Engineer: The surface our nanobody covers belongs to a eutherian HSR domain-containing protein, and consists of several helices flanked by loops.

The target sequence is: MFSIGQNKKISHEALLNHFKENKVEIANAITKPFPFLESLRDRSFITEDIYNKSQEAHRNLIPVEKVAYDVLCCLEKTFDRSLLQVLFSRVHLKEYPALIHSDKKLAPHKESRSHKNPPSTEARPACGRARQ

The starting nanobody is: QVQLVESGGGLVQAGGSLRLSCAASGFTDELLQSGWYRQAPGKEREFVAAISVEDGSTYYADSVKGRFTISRDNAKNTVYLQMNSLKPEDTAVYYCAVFSLDLSRGLFPHVYWGQGTQVTVSS

Here is the predicted structure of the unmutated complex.
């Protein structure tokens, strides 16, 4: 029998380490600010200040993948398992299909885009977690 | 190892009902969601319904809202699709999909597919 609760054998440290290693790949799949930023704000993973600064950065022509990467860096500092449920929610998998990996035999979507790394970073303010 | 076994498809008259089942086994990682997709001849596979494993939230394509209901039996690790008020345009092969976190392949959801079950709605 499997449920989310039965997967407790995967430690917090192991999940965090994998999250750290994959931030660029996750960010490259985030091709639009909506619903990424709104989902995180509405679930209190980012503050309204971080949300507004991220939208401002995008309006100032910082690529959305770089904005997403910077947000993921903030989320790393307060990482817990519940973040993965939001990142890989149905809403995000619909909008960001590049997050989904599958065997090629019966894929429901076209082949995923190749992963690309952002070329550079801009300095960002320190992040805070919205939840208490 | 991972297996998805679908059942419940068949031939039905318009206005009728069917219930699809998908039994999942062999998963050792975190399950994120289960769902149903369908593919009519000559068309791309399209989303039908999904249910989140964490909180049971459900999602439906506009074309099936109010007629189809997705549910999950956690004890049997089985997802169901109750299809009511069936129309000829619902004719398709229906595929079960399970999204799971697979840490051996990084921190990305991996989708597993069943072999499909045919649903045919005659007018």
């Amino acid at each position: 029998m499997f449920s989310i609760g039965q997967n407790k054998k995967i430690s917090h440290e192991a999940l965090l380490n994998h999250f750290k290693e994959n931030k660029v790949e996750i960010a490259n799949a985030i091709t639009k600010p909506f619903p990424f930023l709104e989902s995180l704000r509405d679930r209190s993973f980012i503050t309204e200040d971080i949300y507004n600064k991220s939208q401002e950065a995008h309006r100032n022509l910082i690529p959305v993948e770089k904005v997403a990467y910077d947000v993921l860096c903030c989320l790393e500092k307060t990482f817990d398992r519940s973040l993965l449920q939001v990142l890989f929610s149905r809403v995000h998998l619909k909008e960001y299909p590049a997050l989904i990996h599958s065997d090629k035999k019966l894929a429901p979507h076209k082949e995923s885009r190749s992963h690309k790394n952002p070329p550079s970073t801009e300095a960002r303010p320190a992040c805070g977690r919205a939840r208490q | 190892q991972v297996q998805l076994v679908e059942s419940g498809g068949g031939l039905v008259q318009a206005g009728g009902s069917l219930r699809l089942s998908c039994a999942a086994s062999g998963f050792t990682d975190e399950l994120l969601q289960s769902g149903w997709y369908r593919q009519a001849p000559g068309k791309e596979r399209e989303f039908v319904a999904a249910i989140s494993v964490e909180d049971g939230s459900t999602y439906y394509a506009d074309s099936v809202k109010g007629r189809f209901t997705i549910s999950r039996d956690n004890a049997k690790n089985t997802v169901y699709l109750q299809m009511n008020s069936l129309k000829p345009e619902d004719t398709a092969v229906y595929y079960c999909a399970v999204f799971s976190l697979d840490l051996s392949r990084g921190l990305f959801p991996h989708v597993y597919w069943g072999q499909g079950t045919q649903v045919t709605v005659s007018s």

Numbering runs sequentially along each chain, not by an antibody scheme. How should I read the results?

Analyst: Every structure and every change in binding is a computed prediction, not a measurement. Each candidate is built on, and compared with, the best design so far, the incumbent.

Engineer: Binder F27, in CDR1, has no steady target contact. Does the F27V candidate bind more or less avidly?

Analyst: About equally, by prediction, so the incumbent stays. The pose shifts, but valine finds no lasting partner either, which probably explains the tie.

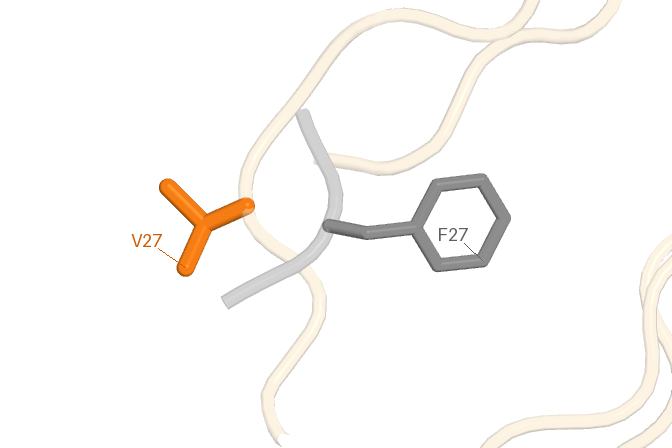
F27V, with the old binder laid onto the new pose, shows the old side chain in gray and the new in orange; target residues, blue in close-ups, are too distant to draw. Only one of the repeated predictions is pictured each time, with dashes for its possible hydrogen bonds; the description keeps to bonds found in a majority of the models.

Engineer: L32 in CDR1 touches target F88. H110 in CDR3 rests against target H101 and S102, hydrogen-bonding to the former's backbone. Categorise L32G with H110Y.

Analyst: Predicted affinity-reducing, and dropped. No reliable pose emerges. Glycine removes a hydrophobic side chain and tyrosine may break the hydrogen bond; either could be responsible.

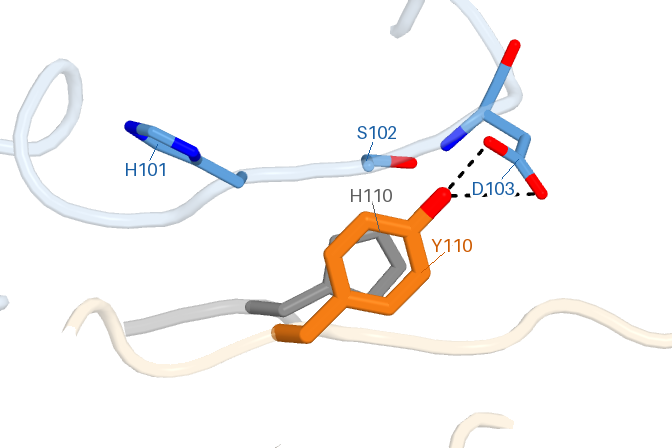
H110Y is shown beside target H101, S102 and D103.

Engineer: In CDR3, L107 contacts target H18, F19, N22 and L84, while F108 contacts target N22, E25, I26, L99 and H101. Does L107A with F108W leave binding better or worse?

Analyst: Neither; modelled binding is about equal, and the incumbent stays. In a shifted pose, alanine keeps only target H18, tryptophan adds H18 to phenylalanine's partners, and binder L103 loses target L15. The larger ring may offset the smaller neighbour.

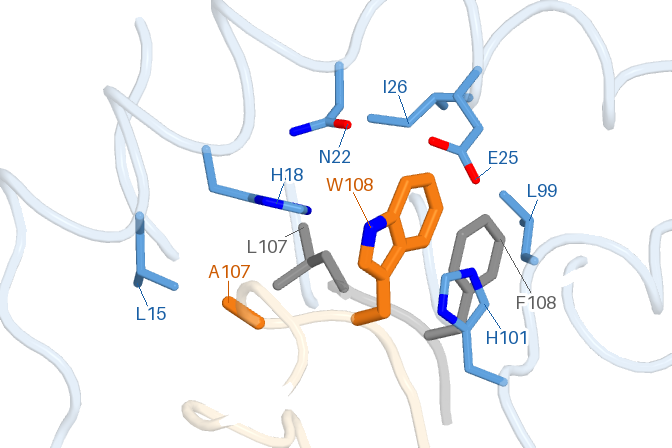
L107A and F108W appear among target H18, N22, E25, I26 and H101.

Engineer: E54 in CDR2 lies against target Q85. What happens with E54N?

Analyst: Predicted binding is roughly unchanged, so E54 stays. Asparagine still meets target Q85, suggesting the charge is dispensable here. The pose moves, parting binder L103 from target L15 and binder V111 from target I100.

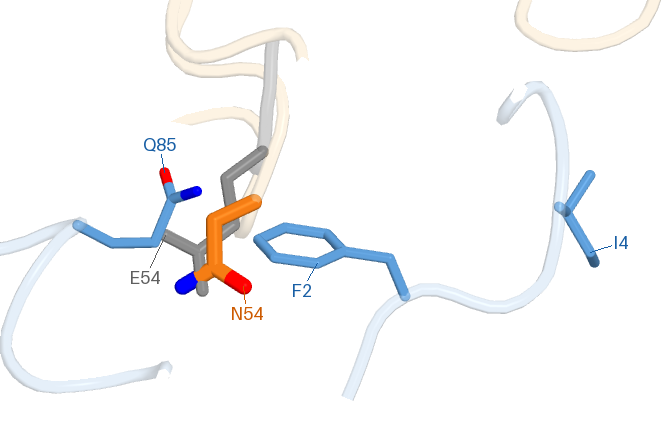
E54N is drawn with target F2, I4 and Q85.

Engineer: F108V replaces the ring lying against target I26, L99 and their neighbours. Is binding more or less avid?

Analyst: Less avid, as computed, and the mutation is dropped. The pose is uncertain, but valine is plausibly too short to span that patch.

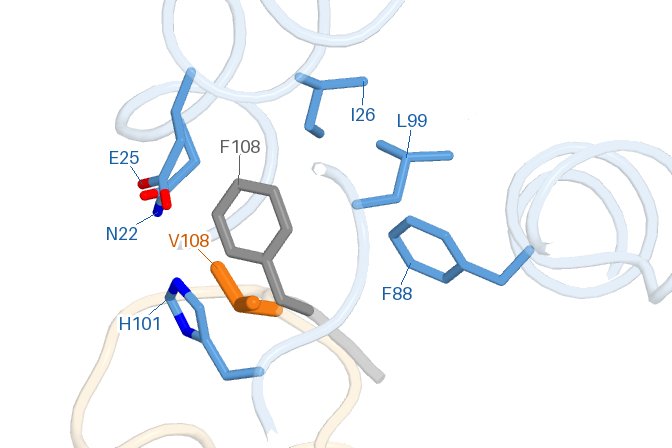
F108V is shown with target N22, E25, I26, L99 and H101.

Engineer: Categorise L107I, which changes the leucine touching target H18, F19, N22 and L84.

Analyst: Predicted affinity-enhancing; it becomes the incumbent. Isoleucine touches target H18, N22 and I26. The binder resettles, with its E30 gaining target K9 and I10, including a hydrogen bond to the latter's backbone. Binder L32, Q33 and E54 lose their packing against target F88, R90 and Q85, respectively. The benefit may come from repositioning as much as from isoleucine's own contacts.

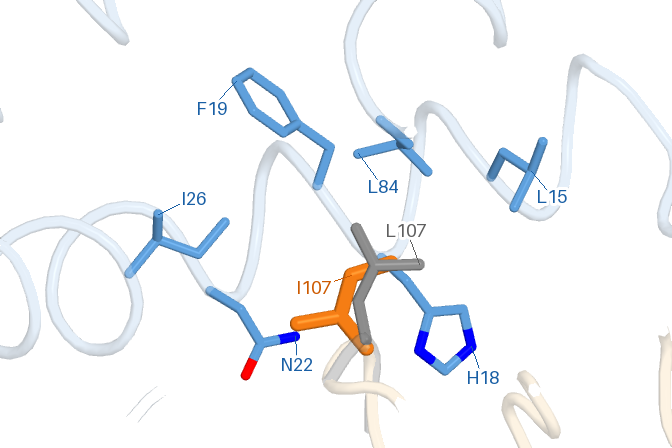
L107I appears among target H18, F19, N22, I26 and L84.

Engineer: G26 in CDR1 has no stable partner, and L103 in CDR3 touches target I10, A14, L15 and H18. Is binding better or worse with G26R and L103E?

Analyst: Neither, by prediction, so neither is kept. Arginine finds no steady contact and glutamate retains only target I10. As the pose shifts, binder E30 loses its backbone hydrogen bond, but binder F27 and D29 reach target N7 and I10, perhaps compensating.

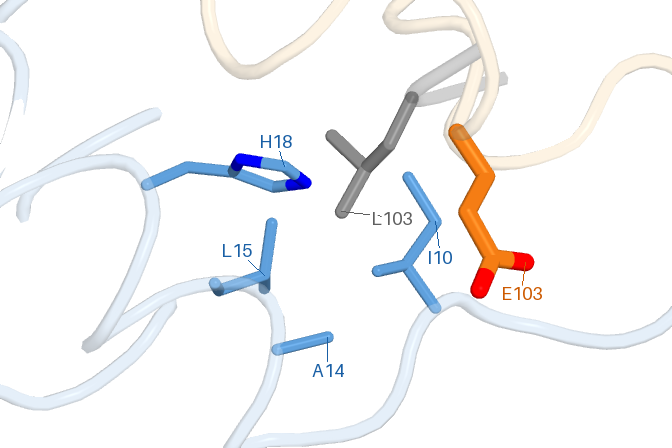
L103E is drawn with target I10, A14, L15 and H18.

Engineer: What happens if that leucine, against the same patch around target I10, takes the mutation L103P?

Analyst: Predicted binding weakens, with no dependable pose, and leucine stays. Since glutamate is tolerated alongside G26R, proline's backbone constraint seems a likelier cause than lost packing.

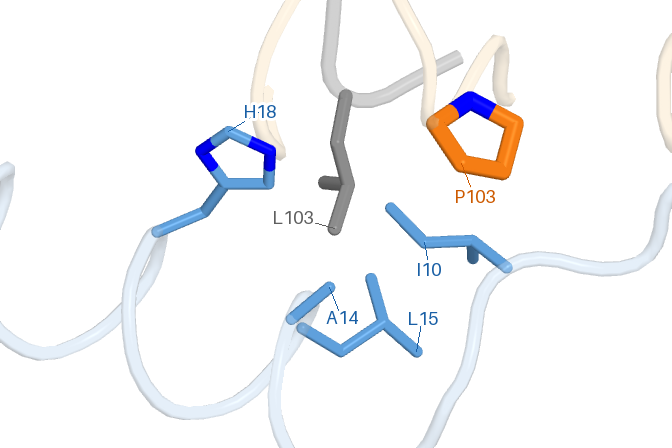
L103P is shown beside target I10, A14, L15 and H18.

Engineer: E30 in CDR1 touches target K8, K9 and I10, bonds to I10's backbone and forms a salt bridge with target R81. V111 in CDR3 touches target I100 and S102 and pairs backbones with target H101. Does E30Q with V111N bind more or less avidly?

Analyst: Far less avidly, by prediction; both are dropped. The binder cannot be placed reliably. Losing charge beside basic residues could hurt, as could a polar group beside target I100, but the effects are not separated.

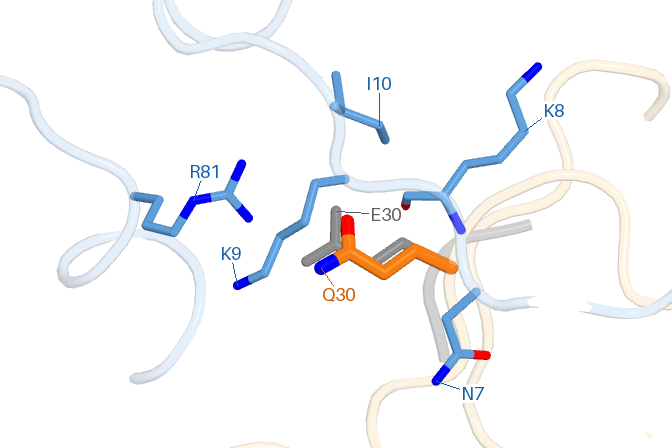
E30Q, laid onto the earlier design's pose, appears with target K8, K9, I10 and R81.

Engineer: Binder E54 now hydrogen-bonds to target Q85, and binder F108 contacts target E25, I26, F88, L99 and H101. Categorise E54N with F108H.

Analyst: Affinity-reducing in the model, and not kept. The pose shifts, asparagine touches target Q85 without the hydrogen bond, and histidine keeps only target H101, hydrogen-bonding to it. E54N alone is neutral on the starting design, so lost hydrophobic packing at 108 is the likelier cause.

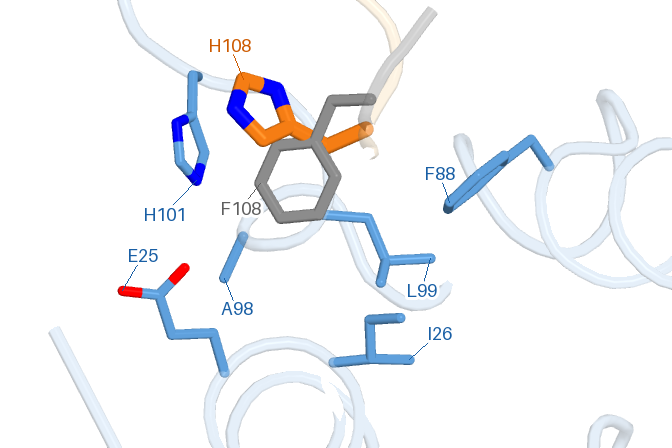
F108H is drawn with target E25, I26, F88, L99 and H101.

Engineer: L31 in CDR1 leans on target N7. Does L31R leave binding better or worse?

Analyst: Worse, as predicted, so it is dropped. There is no trustworthy pose to explain why, though nearby target K8 and K9 might repel arginine.

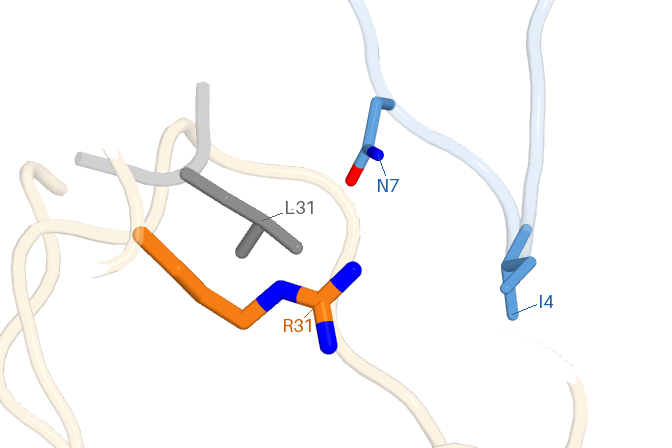
L31R is shown near target I4 and N7.

Engineer: Binder L31 still touches target N7, and binder I107 touches target H18, N22 and I26. What happens with L31I and I107F?

Analyst: Predicted binding improves, making this the incumbent. I31 keeps target N7 and adds a backbone hydrogen bond to it. F107 adds target F19, L84 and F88, although binder L103 loses target L15. The ring probably fills the hydrophobic space between helices better, but neither mutation can take sole credit.

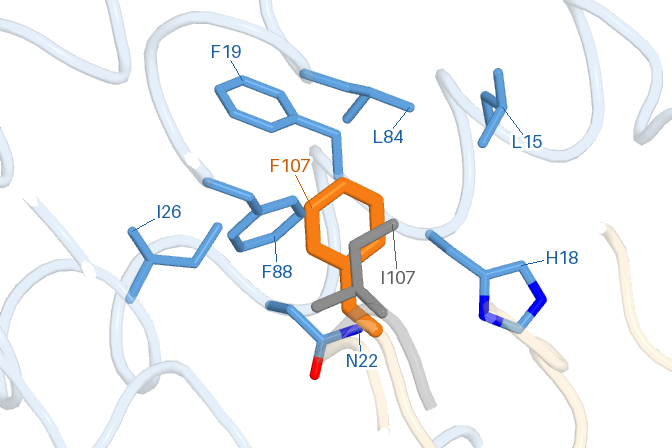
I107F appears among target H18, F19, N22, I26, L84 and F88.

Engineer: In CDR3, L101 contacts target I10, while Y112 only grazes target K104. Is binding more or less avid with L101F and Y112Q?

Analyst: Less avid, as modelled, and both are dropped. F101 moves to target L84 and F88, and Q112 has no steady partner. The shifted pose pulls binder E30 off target K9 and I10, which may outweigh the new packing.

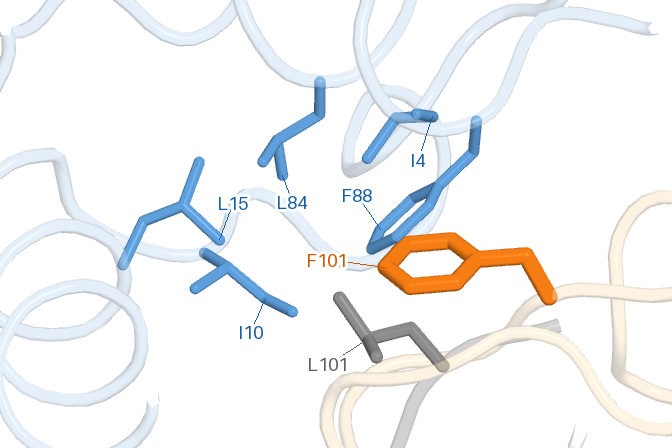
L101F is drawn with target I10, L15, L84 and F88.

Engineer: Binder I31 holds target N7, and binder F107 sits among target F19, L84, F88 and their neighbours. Categorise I31E with F107Y.

Analyst: Strongly affinity-reducing, by prediction; the incumbent stays. No convincing pose remains. Burying tyrosine's hydroxyl could be costly, but the glutamate may also contribute.

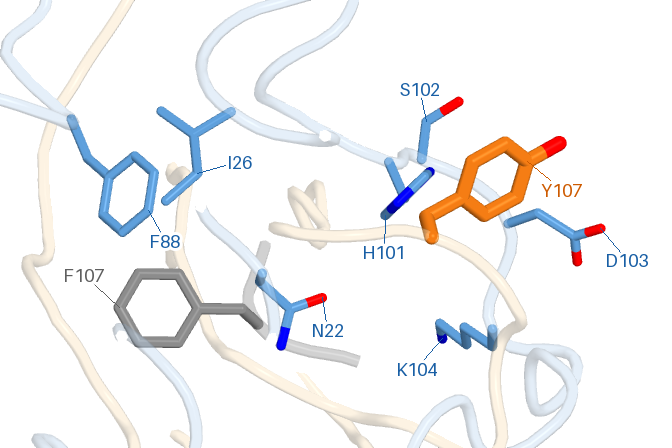
F107Y, laid onto the earlier design's pose, appears with target N22, I26, F88 and H101.

Engineer: P109 in CDR3 touches target F88 and pairs backbones with target H101. Does P109L leave binding better or worse?

Analyst: Far better, as computed, and it becomes the incumbent. Leucine keeps those contacts, reaches target L93 and adds a backbone hydrogen bond with target L99. Unlike proline, it has a backbone NH to donate, which probably helps. Binder L32 and Q33 also engage target F88, and framework Y37 hydrogen-bonds to target R90. Some packing is lost, including that of binder F108 against target I26.

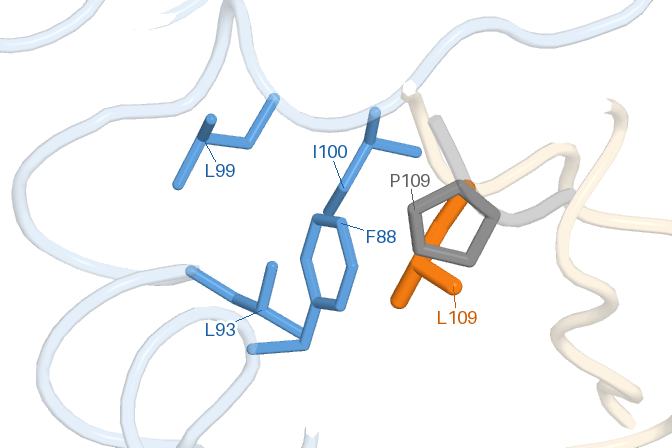
P109L is shown with target F88, L93, L99 and I100.

Engineer: With that leucine against target F88 and L93, what happens if we go with L109Y?

Analyst: Predicted binding gets much weaker, so leucine stays. The pose is unresolved. Tyrosine also has a backbone NH, so its bulk or hydroxyl is the likely problem.

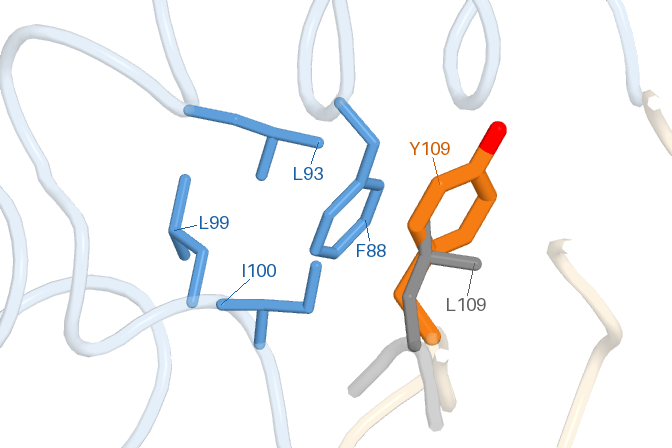
L109Y appears beside target F88, L93, L99 and I100.

Engineer: Binder F108 now touches target E25, L99 and H101. Does the F108M candidate bind more or less avidly?

Analyst: About equally, by prediction, and the incumbent stays. Methionine keeps target E25 and L99; binder L109 gains target I100, while binder H110 loses target S102. A long hydrophobic side chain apparently serves without a ring.

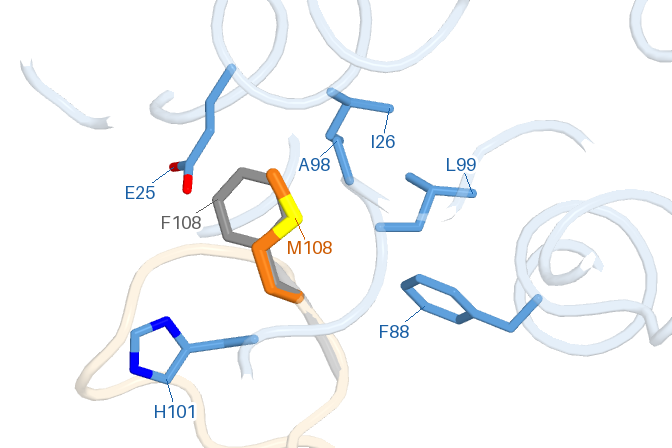
F108M is drawn with target E25, I26, L99 and H101.

Engineer: Which design is best overall?

Analyst: The one carrying L31I, L107F and P109L, predicted to bind far better than the start, with a confidently modelled interface.

Its sequence is: QVQLVESGGGLVQAGGSLRLSCAASGFTDEILQSGWYRQAPGKEREFVAAISVEDGSTYYADSVKGRFTISRDNAKNTVYLQMNSLKPEDTAVYYCAVFSLDLSRGFFLHVYWGQGTQVTVSS

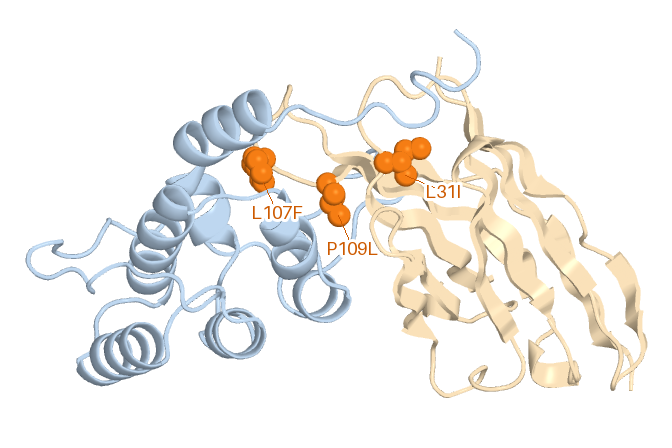
The whole final complex shows the target in pale blue and the binder in pale orange, with L31I, L107F and P109L as orange spheres.

Engineer: What does this target want from a binder?

Analyst: The predictions favor a hydrophobic CDR3 against the helices: phenylalanine at 107, phenylalanine or methionine at 108, and leucine at 109, with the backbone of 109 and 111 pairing along target L99 to H101. In CDR1, they favor acidic E30 near target K9 and R81, and aliphatic residues at 31 and 32. Binder Y37, F47 and Y59 complete the interface around target R90.

They disfavor proline at binder 103 or 109, valine at 108, tyrosine at 109 and arginine at 31. Histidine at 108 is probably also unfavorable. The other losing mutations, including E30Q and F107Y, warrant caution, but appear only in pairs.